The starting design was a 72-residue minibinder modelled with its β-strands lying against a lipocalin-like domain-containing protein from Nonlabens.

Target sequence: MEVLSGIWKGYYEYGLGYDLPYFGERVKIEYHLDFKNFNLTGTTYEEPSEFSVDSKGSIDGFIEDTLVSFTKKYPIYPTVNENGSIELKPGELIVNHTGYYDRERQSIYGLWTINNPDTVNEEYEMQQSEGIWLVSKE

Starting binder sequence: MRELRRRFEADGVIIEIYEYDGYTVIEELYQDDGESLVYELDFYNDDDDLVIEYTTRHDFDTGEVEKSFEDF

Predicted complex (target, then binder):
């Protein structure tokens, strides 16, 4: 009945808006999803690496027909230092996901985006970061 | 700095066109013949010449990823 509920594994990849060493790098992920009445909820896990967010996240959104839309939230807030390194502090990182459900492959995939909430001035809108993601049901 | 000019979404395909740092950037995400998922960034200069291309391809059958970067 609820074919979508379960464990989904895949990756996200850093894309437009990132510099090296992040651009093009992938992070292996595991989403534990619950799907009911078009609502999608769950928890996220990342394989620890140089590029991962070392925190569990939560998912809240929907899948309707082939359309997928959800937010992933981490209880941390990344800060980019002047040397380009990332420092994680308490806060809330919100990552928006849009994409598609491929029923034949039991996969969902798309683009993710972050609007950097650090900067509420006009310059903030120019710091949008994004990438791709793909997870498949086991 | 990065300005979205156009976004197109249809049945598993996402195409976005940005103005970014003097480039026109076409960002695409699509399936290639149902065999792979492709993410592509194409950068065009002021003369509409393609000058940079980044592509990543995920093969659905093997799980392998190929990446290419070209500077024209």
């Amino acid at each position: 009945m609820e074919v979508l509920s379960g464990i989904w594994k895949g990756y996200y990849e850093y894309g437009l808006g990132y510099d090296l060493p992040y651009f093009g790098e992938r992070v292996k992920i595991e989403y534990h999803l619950d799907f009911k009445n078009f609502n999608l909820t769950g928890t996220t896990y990342e394989e620890p690496s140089e590029f991962s967010v070392d925190s569990k996240g939560s998912i809240d959104g929907f899948i309707e027909d082939t359309l997928v839309s959800f937010t992933k939230k981490y209880p941390i807030y990344p800060t980019v230092n002047e040397n380009g390194s990332i420092e994680l502090k308490p806060g809330e990182l919100i990552v928006n996901h849009t994409g598609y459900y491929d029923r034949e492959r039991q996969s969902i995939y798309g683009l993710w985006t972050i609007n950097n909430p650090d900067t509420v001035n006009e310059e903030y809108e120019m710091q949008q970061s994004e990438g791709i993601w793909l997870v498949s049901k086991e | 700095m990065r300005e979205l000019r156009r976004r197109f979404e249809a049945d598993g395909v996402i195409i976005e066109i940005y103005e970014y740092d003097g480039y026109t950037v076409i960002e695409e995400l699509y399936q290639d013949d149902g065999e792979s998922l492709v993410y592509e960034l194409d950068f065009y200069n002021d003369d509409d010449d393609l000058v940079i291309e980044y592509t990543t391809r995920h093969d659905f059958d093997t799980g392998e990823v190929e990446k290419s970067f070209e500077d024209f």

The binder's middle strands covered a largely hydrophobic patch formed by target Y109, L111, I132 and L134. Binder R2 and Y18 rested on target L16, while strands 5 and 6 reached target E13 and R26. Nothing was measured in a lab: all structures and effects were computed. Each candidate carried one binder mutation and was compared with the parent, the best design up to that point.

## Candidate 1: D11→W

Loop residue D11 only grazed target Y100. Tryptophan here was predicted to be deleterious. The large ring found no real packing either, although the backbone of binder A10 gained a hydrogen bond to Y100. The contacts do not explain the loss.

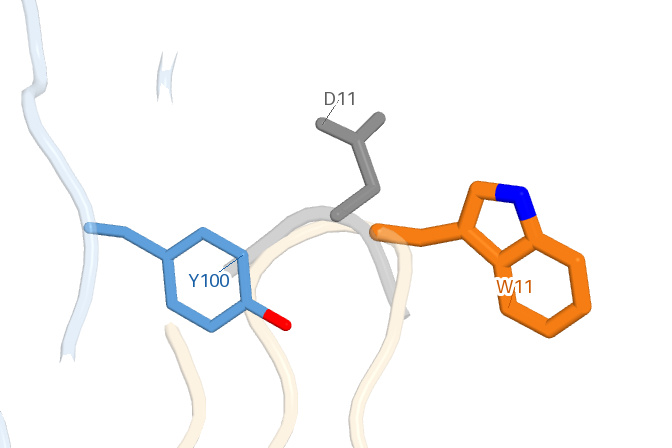
D11→W beside target Y100, with the old side chain gray, the new one orange and target residues blue. The close-ups each come from a single predicted structure, whose polar contacts are dashed; the discussion ignores those that don't recur across predictions.

## Candidate 2: E16→P

E16, in strand 2, sat near the like charge of target E130. The prediction for proline was deleterious. The charge pairing disappeared, but so did binder R2's contacts with target L16 and Q128. Proline lacks a backbone NH and probably distorted the strand.

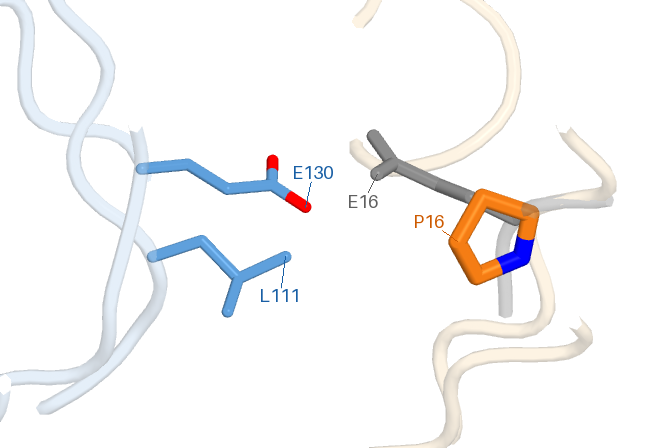
E16→P with target L111 and E130.

## Candidate 3: L37→F

In strand 4, L37 lay against target Y109 and L134. Enlarging it to phenylalanine was predicted to be deleterious. The ring kept these partners and added target I132, so the extra contact may have come with crowding.

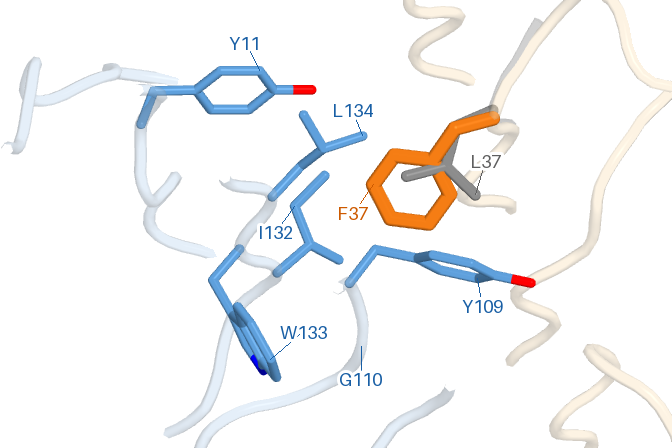
L37→F with target Y109, I132 and L134.

## Candidate 4: D61→V

D61, in a loop, brushed target R105. The switch to valine was predicted to be neutral and was not kept. Valine had no lasting target contact, suggesting that the acid had contributed little. Binder A10 again bonded to target Y100, without evident benefit.

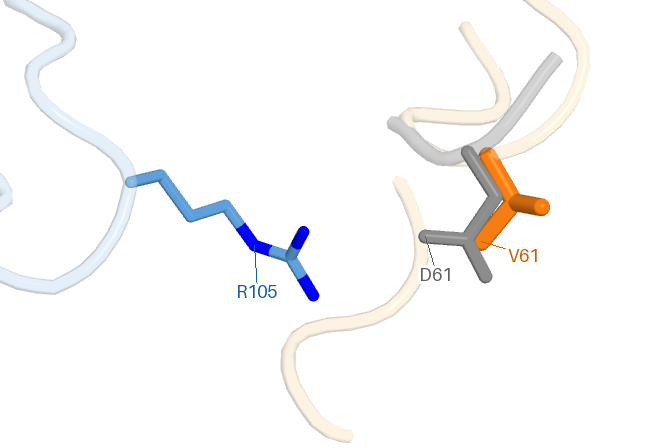
D61→V near target R105.

## Candidate 5: I14→K

I14, in strand 2, nestled against target Y100 and L111. Lysine was predicted to have a deleterious effect. It kept L111 and hydrogen-bonded to target T98, but left Y100, while binder R7 and R2 lost their bonds to target T98 and Q128. A flexible, charged chain seems a poor substitute for compact hydrophobic packing here.

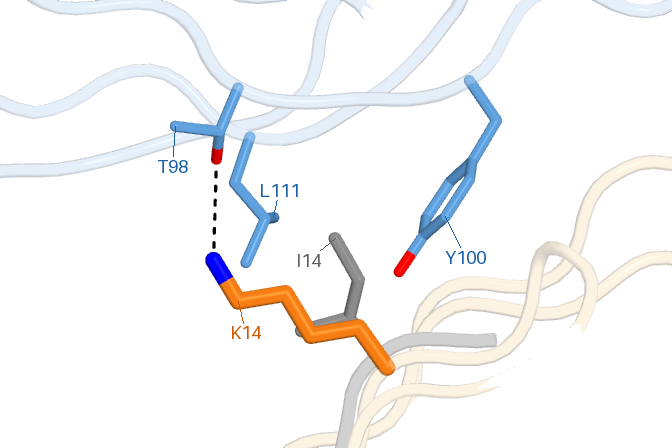
I14→K with target T98, Y100 and L111.

## Candidate 6: K67→I

From strand 6, K67 formed a salt bridge with target E13 and a hydrogen bond to the backbone of target G24. The predicted effect of isoleucine was neutral, and the parent stayed. I67 merely skimmed G24, and binder R2 let go of target L16 and Q128. The lysine's bonds appeared dispensable, perhaps because water competes for them at the rim.

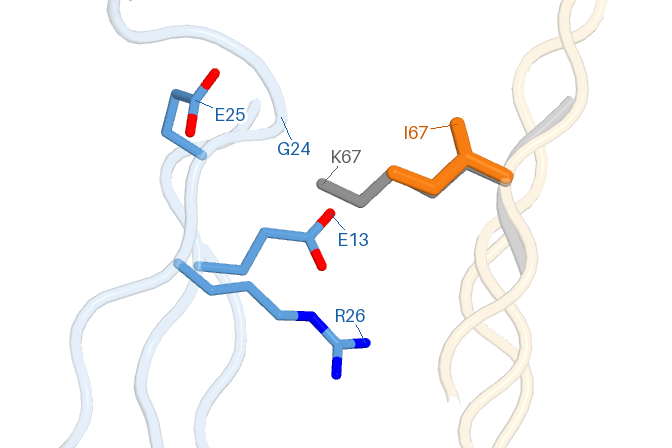
K67→I with target E13, G24 and R26.

## Candidate 7: T56→S

T56, in strand 5, both leaned on and hydrogen-bonded to target E13. Serine was predicted to be strongly beneficial, and this candidate became the parent. S56 bonded to target R26 as well as E13. Elsewhere, binder V25 met target L16, binder Y39 met target G15, and binder A10 bonded to target Y100. Removing the methyl group probably freed the hydroxyl to reach both charged residues and let the sheet settle.

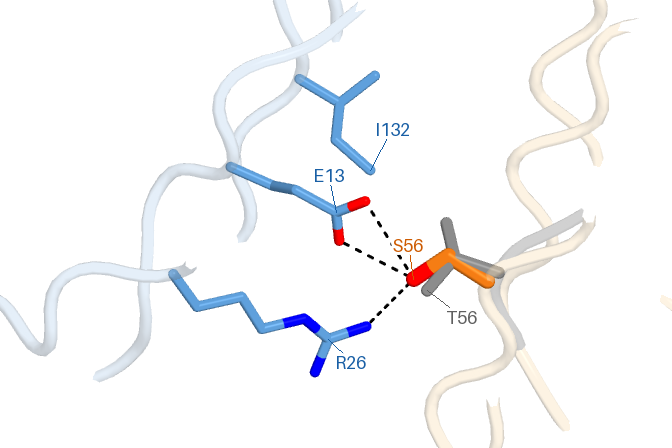
T56→S with target E13 and R26.

## Candidate 8: Y18→F

In the new parent, Y18 of strand 2 contacted target L16 and Q128 and hydrogen-bonded to target S129. Removing its hydroxyl was predicted to be deleterious. F18 retained only L16, and binder R2, V25 and Y39 lost packing around target G15 and L16. The hydroxyl likely anchored the ring and steadied its neighbours.

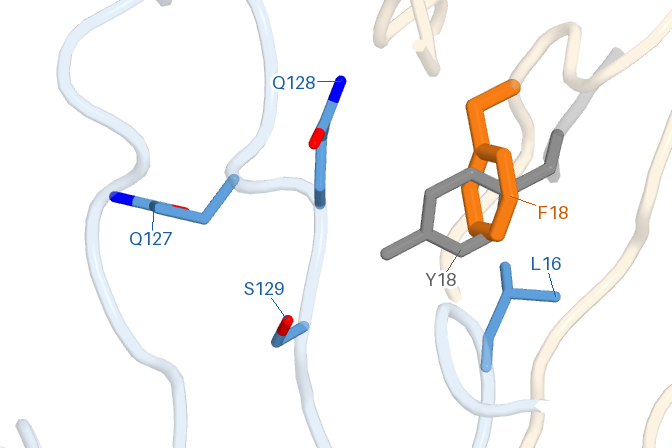
Y18→F with target L16, Q128 and S129.

## Candidate 9: Y39→F

Y39, in strand 4, touched target G15 and I132 and hydrogen-bonded to the backbone of target L16. Phenylalanine came out as deleterious in the prediction. Only the I132 contact survived. The missing hydrogen bond might have contributed, though one comparison could not establish that.

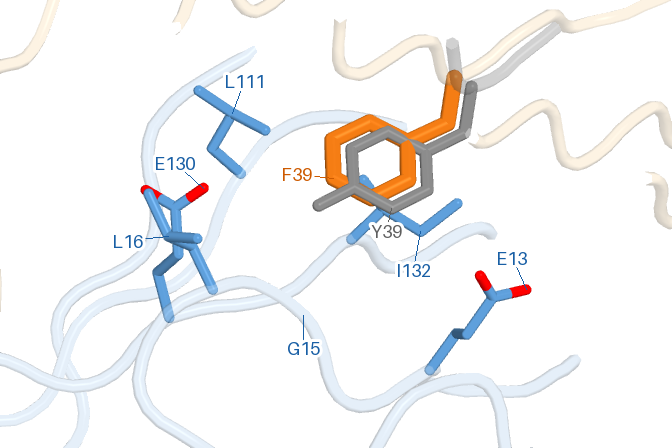
Y39→F with target G15, L16 and I132.

## Candidate 10: Y39→Q

The same tyrosine, with its contacts to target G15, L16 and I132, was changed to glutamine. This was predicted to be neutral and was not adopted. Q39 also kept only I132, so the bond to L16 was apparently not essential. Shifts elsewhere may have compensated: binder R2 traded target L16 and E130 for Q127, and binder H58 bonded to target R26, although binder A10 lost its bond to target Y100.

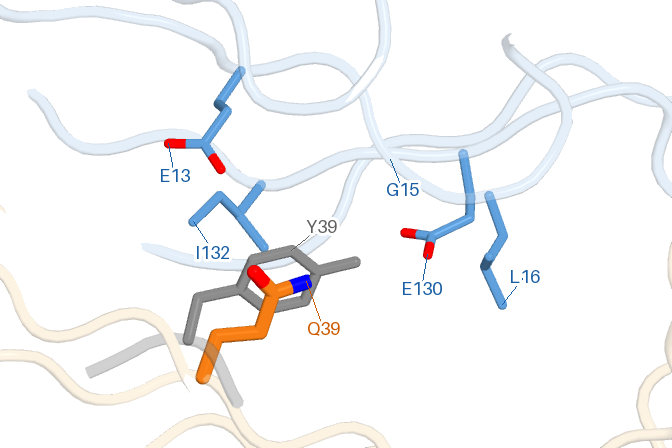
Y39→Q with target G15, L16 and I132.

## Candidate 11: R2→L

R2, in strand 1, rested on target L16 and Q128, bonded to the backbone of target S129 and formed a salt bridge with target E130. Leucine was predicted to be beneficial and joined S56 in the parent. L2 fitted against target L16, Q127, Q128 and S129, with a backbone-to-backbone hydrogen bond to Q127, and binder Y20 reached target G17. Snug packing and strand pairing apparently outweighed the lost salt bridge.

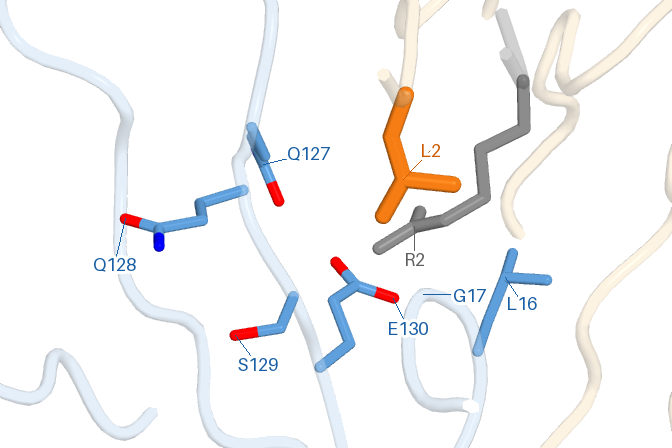
R2→L with target L16, Q127, Q128, S129 and E130.

## Candidate 12: G34→A

Loop residue G34 hydrogen-bonded to target R105 through its backbone. Adding a methyl group was predicted to be neutral, so glycine stayed. Alanine preserved the bond, which needs no particular side chain, although binder A10 and I14 lost touch with target Y100.

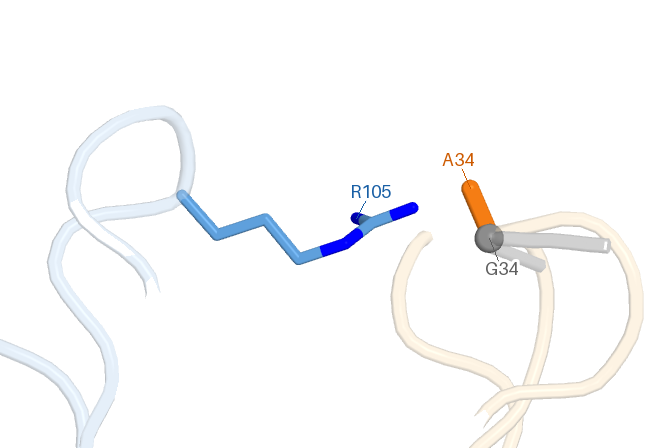
G34→A beside target R105.

## Candidate 13: L2→I

L2 sat against target L16 and Q127 to S129, pairing with the Q127 backbone. Its isomer isoleucine was predicted to be deleterious. I2 touched only Q127 and Q128, without the backbone bond. Branching closer to the backbone probably spoiled the fit despite similar hydrophobicity.

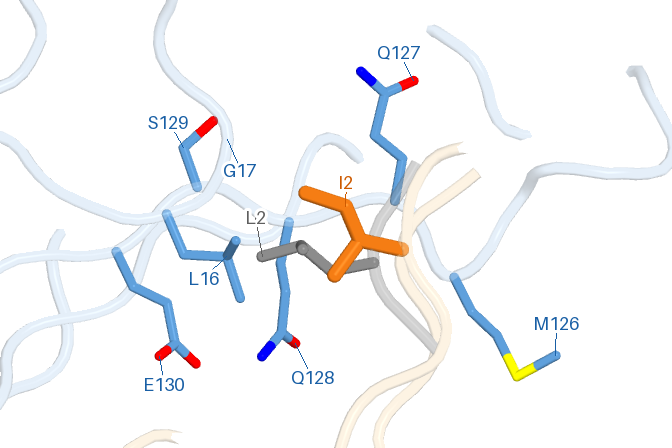
L2→I with target L16, Q127, Q128 and S129.

## Candidate 14: H58→F

In strand 5, H58 lay on target Y11 and L134 and hydrogen-bonded to target R26. The prediction for phenylalanine was neutral, leaving the parent unchanged. F58 kept the packing without the bond, suggesting that the flat ring mattered more than its polarity.

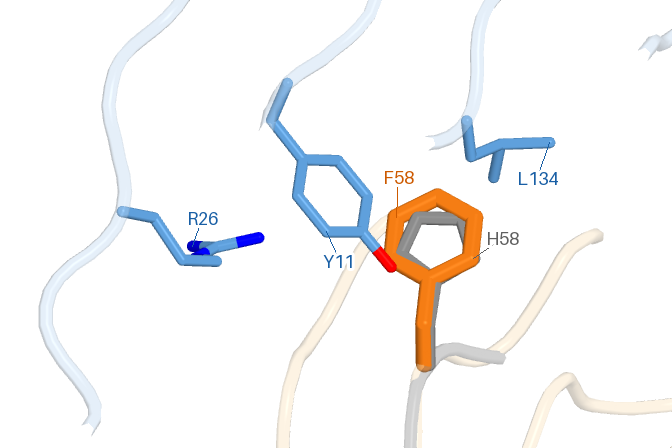
H58→F with target Y11, R26 and L134.

## Candidate 15: I14→T

I14 still spanned target Y100 and L111. Threonine was predicted to be deleterious. It reached only L111, and binder Y20 came away from target L16 and G17. Like lysine, this more polar residue gave up Y100, pointing to a preference for hydrophobic bulk.

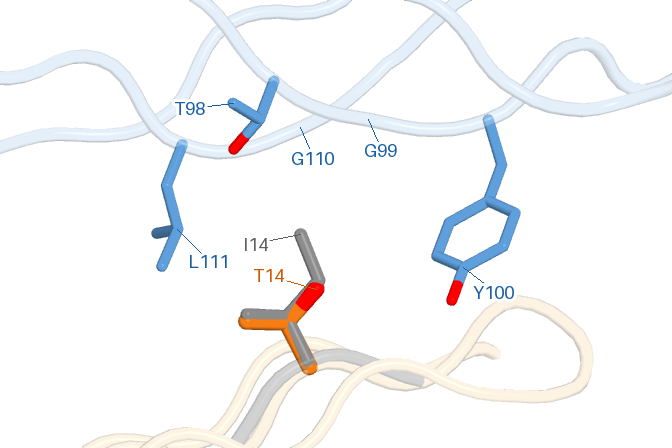
I14→T with target Y100 and L111.

## Candidate 16: Y39→F

In the parent carrying L2, Y39 contacted target G15, L111 and I132 and bonded to the target L16 backbone. This time phenylalanine was predicted to be neutral, and it was not kept. F39 again held only I132. Binder Y20 gained a bond to the target G17 backbone, while binder Y18 lost one to target E130. The cost of this mutation seemed to depend on the surrounding design.

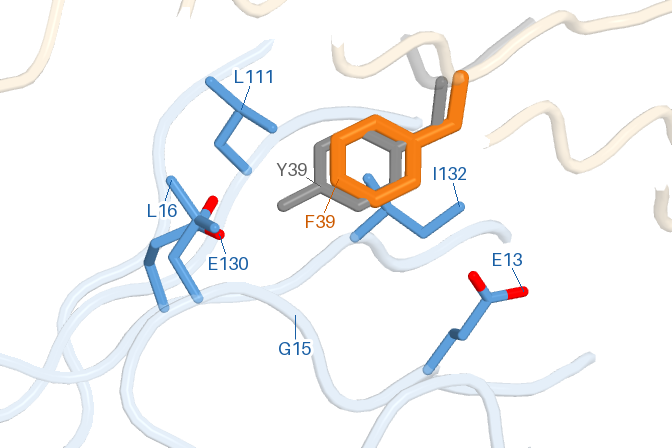
Y39→F with target G15, L16, L111 and I132.

## Candidate 17: E27→Y

E27, in strand 3, lay against target L111, close to the like charge of target E130. A strongly deleterious effect was predicted for tyrosine. The ring contacted target L111, E130 and I132, and binder Y39 gained a bond to E130, but binder Y18 lost its hold on that residue. The bulky ring probably disturbed an arrangement worth more than any relief of repulsion.

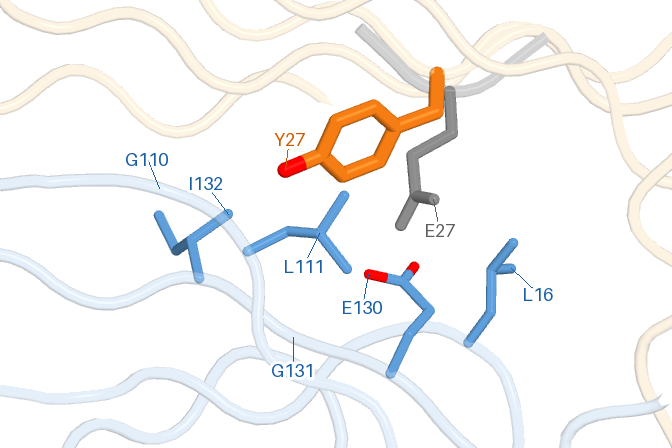
E27→Y with target L111, E130 and I132.

## Candidate 18: L2→F

Leucine, seated against target L16 and Q127 to S129, was exchanged for phenylalanine. The mutation was predicted to be deleterious. F2 lay on target L16 and G17, abandoning the Q127 to S129 stretch and the backbone pairing. The ring was likely too large for leucine's niche.

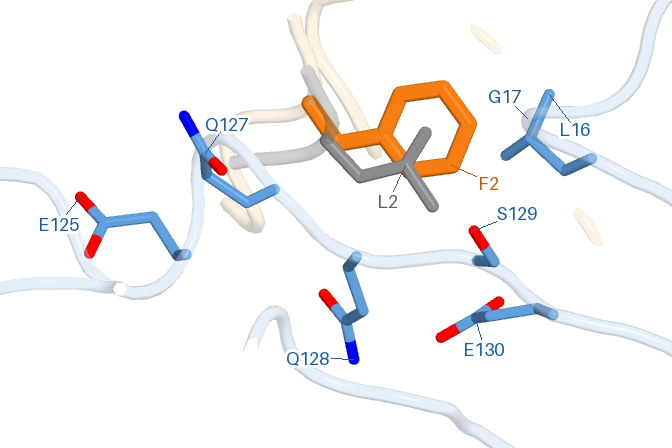
L2→F with target L16, G17, Q127, Q128 and S129.

## Candidate 19: L29→Q

L29, in strand 3, covered target Y109, G110, L111 and I132. Glutamine was predicted to be deleterious. It hydrogen-bonded to the G110 backbone but lost Y109 and I132, and binder G12, E27 and H58 also shed contacts. One polar bond apparently could not repay burying an amide in this hydrophobic patch.

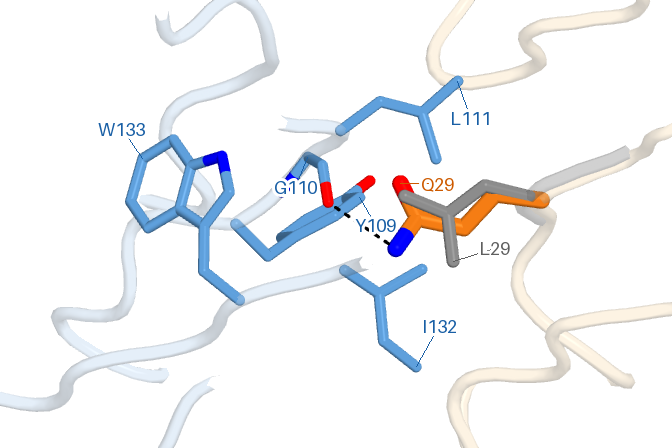
L29→Q with target Y109, G110, L111 and I132.

## What this target wants from a binder

The best design was candidate 11, carrying T56→S and R2→L. It was predicted to be far better than the start, with a confidently modelled interface.

Final binder sequence: MLELRRRFEADGVIIEIYEYDGYTVIEELYQDDGESLVYELDFYNDDDDLVIEYTSRHDFDTGEVEKSFEDF

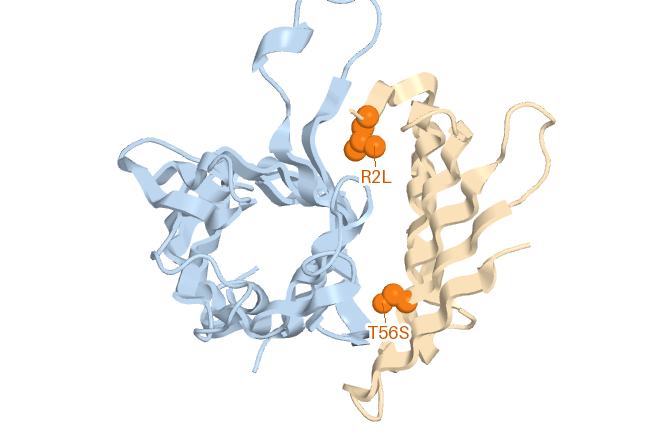
The final complex, with the target pale blue, the binder pale orange and the side chains that differ from the start as orange spheres.

The predictions favored medium-sized aliphatic residues at binder I14, L29 and L37, over the target patch of Y100, Y109, L111, I132 and L134. Between target E13 and R26, they favored the small hydroxyl side chain of binder S56. At binder position 2, leucine did best, packing against target L16 while strand 1 paired with the target backbone at E125 and Q127. Binder Y18 fared better with its hydroxyl, which bonded to target S129 or E130 depending on the parent.

Binder positions 34, 58, 61 and 67 tolerated the mutations tried, and position 39 gave mixed results, with nothing beating tyrosine. The predictions argued against polar residues at binder positions 14 and 29, proline at 16, isoleucine at 2, and large rings at 2, 11, 27 and 37. Neither mutation that removed an acid near target E130 helped. Overall, the models favored side chains that fitted without displacing their neighbours over those that simply added contacts.